Interviewer: The target is a PqqD family protein from Deinococcus: MTHPTEQQYTAIPSIVATDLEDELVLLDPATQQIFSLNASGRAVWLALPASETQLSQRLTEAFDVTAEQAREDVSGLLRRLTSAGLVRAG

The starting nanobody is: QVQLVESGGGLVQAGGSLRLSCAASGSLSDYSVMGWYRQAPGKQRELVAAITRRGFRSYADSVKGRFTLSRDNAKNTVYLQMNSLKPEDTAVYYCNVNSDEDYWGQGTQVTVSS

Backbone model:
Amino acid sequence: MTHPTEQQYTAIPSIVATDLEDELVLLDPATQQIFSLNASGRAVWLALPASETQLSQRLTEAFDVTAEQAREDVSGLLRRLTSAGLVRAG
Amino acid sequence: QVQLVESGGGLVQAGGSLRLSCAASGSLSDYSVMGWYRQAPGKQRELVAAITRRGFRSYADSVKGRFTLSRDNAKNTVYLQMNSLKPEDTAVYYCNVNSDEDYWGQGTQVTVSS
Repeated sequence: MTHPTEQQYTAIPSIVATDLEDELVLLDPATQQIFSLNASGRAVWLALPASETQLSQRLTEAFDVTAEQAREDVSGLLRRLTSAGLVRAG
Repeated sequence: QVQLVESGGGLVQAGGSLRLSCAASGSLSDYSVMGWYRQAPGKQRELVAAITRRGFRSYADSVKGRFTLSRDNAKNTVYLQMNSLKPEDTAVYYCNVNSDEDYWGQGTQVTVSS
């Protein structure tokens, strides 16, 4: 029985992503704003949909960071992406 | 805190050129995006051009081939070279920097007379 308490995050479907491998560029066609993600932000975006736990694990596997640092980085990035309308909870 | 200093606007005849610049004070993140938006009276603000720190450029279709955006990362400064200007380019041009937060310049008027 899965416990439904962990929040999933999903990329807003209309966001256009250009993958430059060491950078991911996001375009929101509704606002025409452009966003850039570094290598770790790219890894987070490409792993969506996912929970914070899943994203944090992905970062600890791909980068030289502690589990606690990865969780903080993921939480901050998801807050930024959600605030910018690029990601939604749910 | 980031402050933006815009310059280079003015009045020019159709077919002419202008160069806008925008210098950001303070530190910008590695993922910062700098660019220009414009707004004509009675219209919505629209993207003109944007450039990432690594040099990826995006342009509005209406300006492709006429406008060129460049960025000097050492000076945190972006330049918009506007060639072959048309009366339809008349607008207030706003510098935008999206870093840890979103920053906007005060705007500079570009007026293209026929």

Designer: All structures and binding effects here are model predictions, not experimental findings.

Interviewer: With each chain numbered sequentially, the first step puts V33I in the binder's CDR1 and F56V in CDR2. What happens?

Designer: The pair is predicted to impair binding severely. I33 keeps the target's I34 and F35 but loses S36, while the smaller V56 reaches target V25 but no longer L20. Binder T52 also loses its hydrogen bond to target E23. Either replacement could be responsible, and the starting sequence remains the working design.

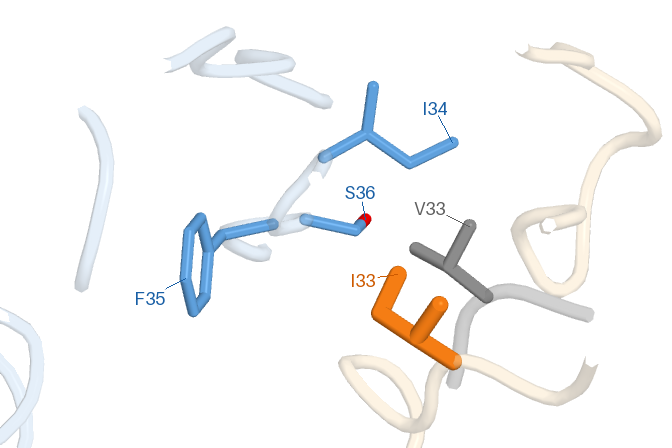
V33I is shown beside target I34, F35 and S36, with the old side chain gray, the new one orange and target residues blue. Throughout, dashed lines are the polar contacts of just the one model drawn; the text goes by what most predictions agree on, which may be fewer bonds.

Interviewer: What about T52Y with F56H, both in CDR2?

Designer: The calculation strongly disfavors them and finds no reliable binding position. Tyrosine may be too bulky where threonine bonds to target E23, and the more polar histidine may suit target L20 and V25 poorly.

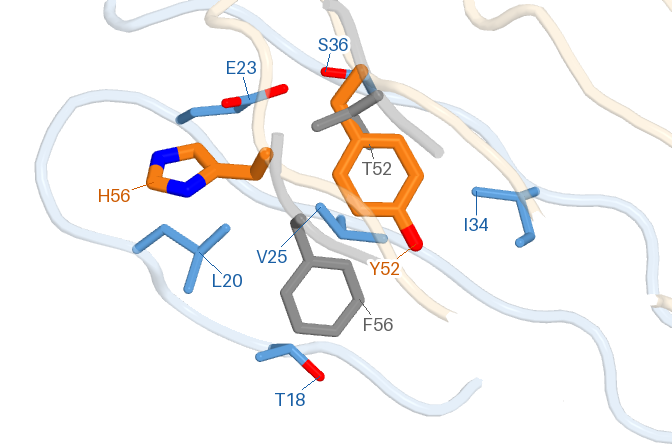
T52Y and F56H are shown with target L20, E23 and V25.

Interviewer: How does a step combining Y31S, T52L, N98I and D102H fare?

Designer: It gives a much poorer predicted binder, with no trustworthy complex. The original side chains touch target S36 and R80, E23, F35 and Q33, respectively. Leucine cannot supply threonine's hydrogen bond, but the damage cannot be traced to one replacement.

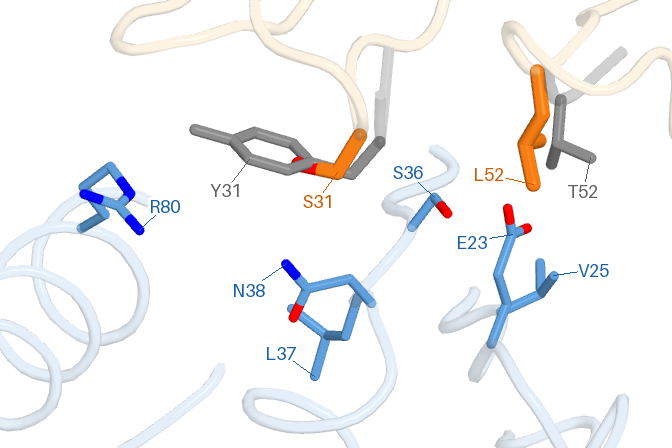
T52L and Y31S appear with target E23, S36 and R80.

Interviewer: And V33W with N98D in CDR3?

Designer: The predicted effect is strongly negative, and the binder's placement is uncertain. Both original residues lie against target F35. Tryptophan may overcrowd that strand, while aspartate brings a charge beside a nonpolar ring.

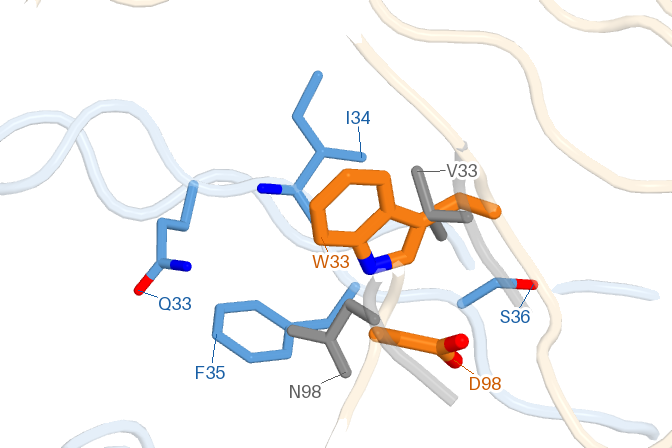
V33W and N98D, laid onto the earlier design's pose, are shown with target Q33, I34, F35 and S36.

Interviewer: What do R54S and F56Y do in CDR2?

Designer: Together they are predicted to be harmless but bring no gain, so neither is kept. Position 54 trades a salt bridge with target D22 for a hydrogen bond to E23. Y56 retains target L20 and V25 and adds T18. The salt bridge appears dispensable, or else the new contacts compensate.

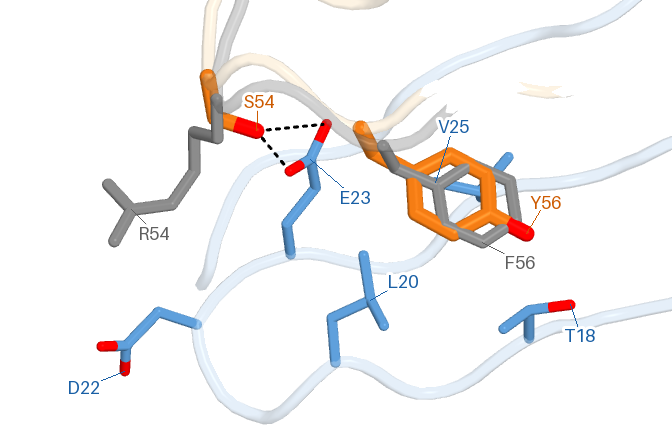
F56Y and R54S are shown with target T18, L20, D22, E23 and V25.

Interviewer: Suppose R54Y comes with D102G in CDR3?

Designer: That is predicted to be harmful. Y54 rests against target E23 without the D22 salt bridge, and glycine has no side chain to bond with target Q33. Binder A50 also loses target I34. Binder N98 gains hydrogen bonds to that strand, apparently too little to offset the losses.

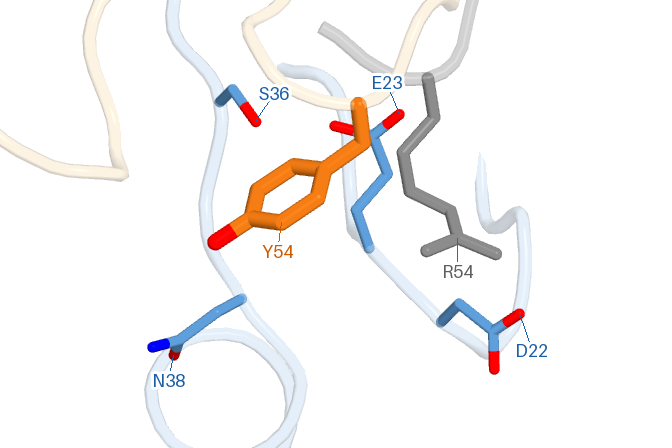
R54Y appears with target D22 and E23.

Interviewer: What comes of Y31G in CDR1 and S58L in CDR2?

Designer: This step is predicted to improve binding, and both replacements enter the working design. Serine only grazes target I34, whereas leucine settles against it, and binder N98 gains a hydrogen bond to the I34 backbone. Glycine gives up tyrosine's packing against target S36 and R80. The nonpolar leucine contact plausibly explains the gain, though it is not tested alone.

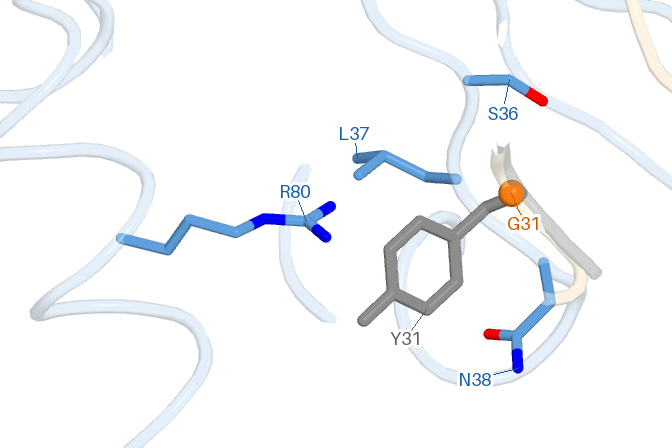
Y31G is shown with target S36 and R80.

Interviewer: From there, what about V33W with R54H?

Designer: They are heavily disfavored by the calculation. The binder shifts, with W33 meeting target G76, L77 and R80, and H54 meeting Q69, E72 and D73. Established contacts with target Q32, E23 and the I34 backbone are lost, suggesting that tryptophan does not fit the original site.

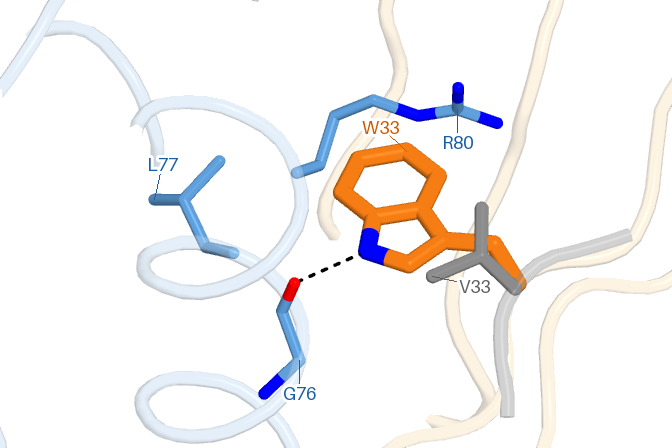
V33W is shown with target G76, L77 and R80, with the old binder laid onto the new pose.

Interviewer: How do N98V and S99F fare in CDR3?

Designer: Their predicted effect is negative. Valine still touches target F35 but lacks the amide that bonds to the target's I34 backbone. F99, like serine, only brushes target R80, so its ring seems to offer little in return.

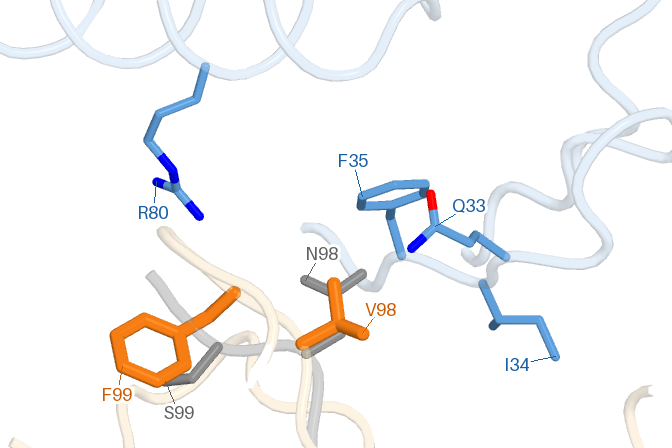
N98V and S99F appear with target I34, F35 and R80.

Interviewer: And V33Y, T52S, N98A and S99R together?

Designer: Predicted binding is greatly impaired, and no dependable arrangement emerges. Possible causes include another large ring at 33, loss of the bond from binder N98 to the target backbone, and a positive charge near target R80.

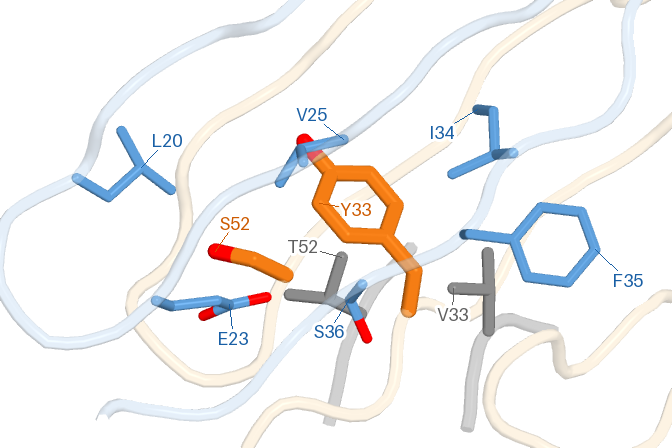
V33Y and T52S are shown with target E23, I34, F35 and S36.

Interviewer: What happens with G31Y plus S99D, E101D and D102N in CDR3?

Designer: The combination is predicted to be helpful and becomes the working design. The restored tyrosine lies against target R80, offering a broad surface that glycine lacks. N102 keeps the hydrogen bond to target Q33 without a charge, while D99 and D101 make no lasting target contact. Tyrosine provides the visible gain, but the credit belongs to the group.

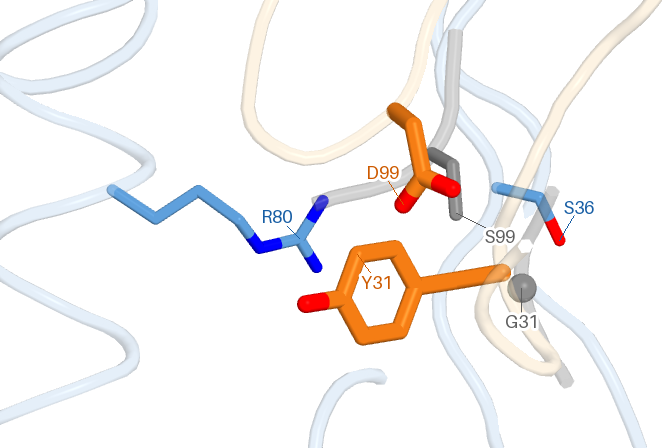
G31Y and S99D appear with target S36 and R80.

Interviewer: What about D30A in CDR1 with N98V?

Designer: The result is a poorer predicted binder. D30 only skims target N38, so alanine removes little direct contact. V98 again forfeits the bond to the target's I34 backbone, and binder L47 loses I34 too. A new bond from binder N96 to target Q33 apparently cannot compensate.

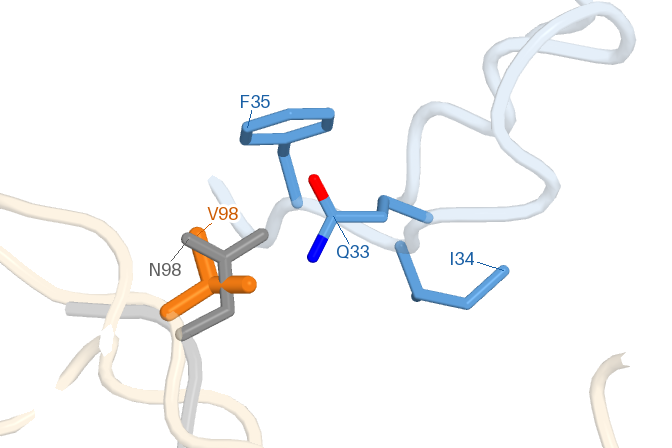
N98V is shown with target Q33, I34 and F35.

Interviewer: How does the step with V33P and N102D turn out?

Designer: It is predicted to be very harmful. D102 loses the bond to target Q33, although aspartate makes it in earlier designs. Proline touches the same target residues as valine, so contacts hardly explain so large a drop. Its constrained backbone and missing amide hydrogen may disturb the binder's local structure.

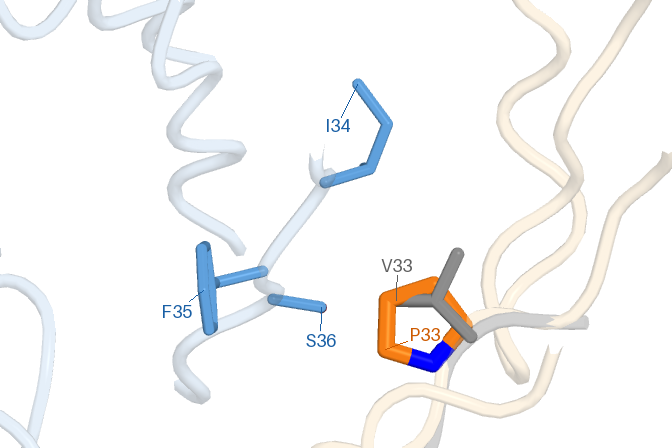
V33P appears with target I34, F35 and S36.

Interviewer: And Y31F, N98Q, D100S and N102T?

Designer: The calculation disfavors that set. F31 keeps target R80 and adds S36, while position 100 remains marginal. However, Q98 loses the bond to the target's I34 backbone, and T102 the bond to Q33. Both remain polar, which suggests that reach and geometry matter here.

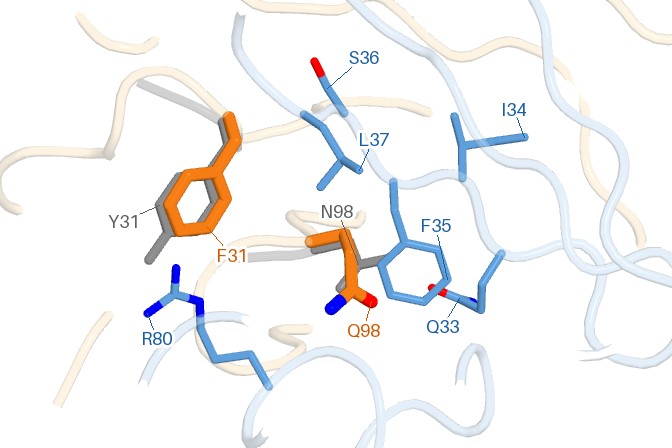
N98Q and Y31F are shown with target I34, F35, S36 and R80.

Interviewer: What follows from Y31L, F56Y, L58R and D100R?

Designer: They are predicted to impair binding. L31 leaves target R80 for L37 and N38, and Y56 keeps the same partners. R58 retains target I34 and adds L27, but places a charge against nonpolar side chains, which may be costly. R100 finds no stable partner.

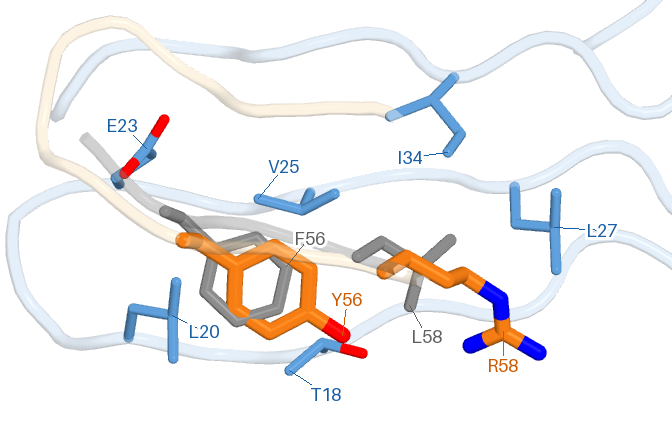
F56Y and L58R appear with target L20, V25, L27 and I34.

Interviewer: What if the replacements are just Y31F and F56Y?

Designer: The predicted effect is negative. F31 keeps target R80 and adds L37 and N38, while Y56 holds target L20 and V25 but loses T18. Removing one hydroxyl and adding another changes little else, and the contacts do not establish which matters.

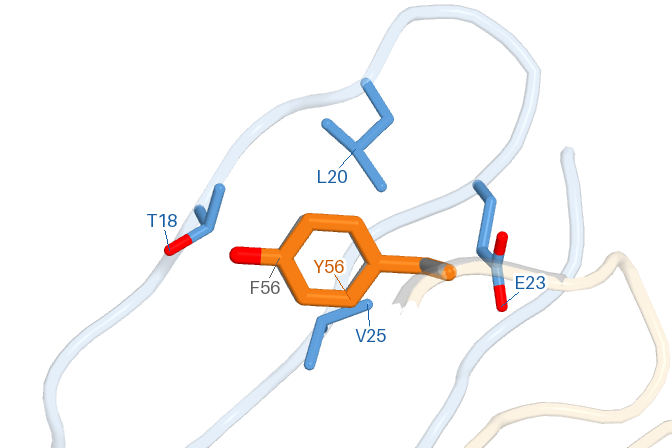
F56Y is shown with target T18, L20 and V25.

Interviewer: And Y31S with T52Q?

Designer: That makes a far poorer predicted binder. S31 touches target S36 instead of R80. Q52 still bonds to target E23 but loses threonine's packing against E23 and S36. Salt bridges appear from binder R54 to target E23 and binder D100 to target R80, yet they seem unable to replace the close fit.

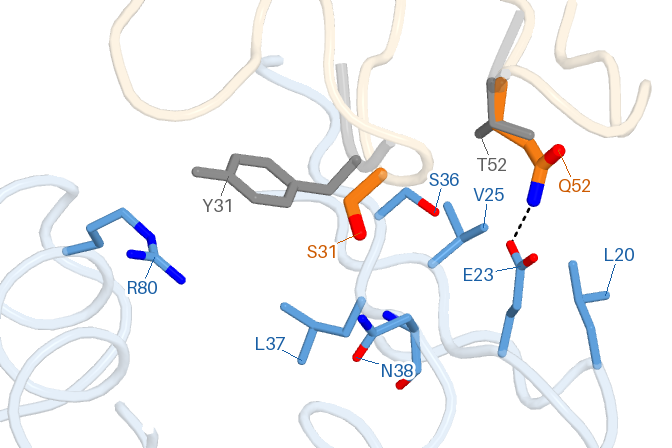
T52Q and Y31S appear with target E23, S36 and R80.

Interviewer: Which design comes out best overall?

Designer: It is the working design carrying S58L, S99D, E101D and D102N, with Y31 restored. It is a far better predicted binder than the start, and its interface is modelled with confidence.

Its sequence is: QVQLVESGGGLVQAGGSLRLSCAASGSLSDYSVMGWYRQAPGKQRELVAAITRRGFRLYADSVKGRFTLSRDNAKNTVYLQMNSLKPEDTAVYYCNVNDDDNYWGQGTQVTVSS

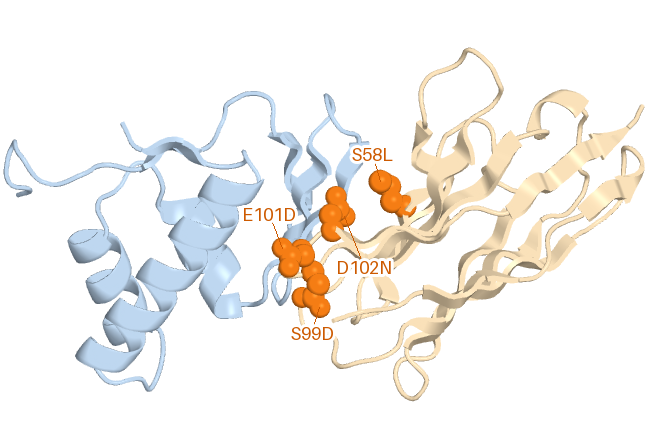
The final complex shows the target in pale blue and the binder in pale orange, with side chains that differ from the start as orange spheres.

Interviewer: What does this target want from a binder?

Designer: The predictions favor a close fit along the target strand from Q32 to S36. On the binder, that means compact V33, nonpolar A50 and L58 against target I34, and framework Y37 and L47 hydrogen bonding to target Q32. Asparagines at 98 and 102 supply bonds to the target's I34 backbone and Q33.

Around that strand, they favor tyrosine at 31 against target R80, threonine at 52 and arginine at 54 beside target E23, and phenylalanine at 56 over target T18, L20 and V25. Because replacements come in groups, these individual preferences are inferences. The calculations disfavor designs with large rings or proline at 33, bulkier residues at 52 or a substitute for N98, and those that trade close packing for extra salt bridges.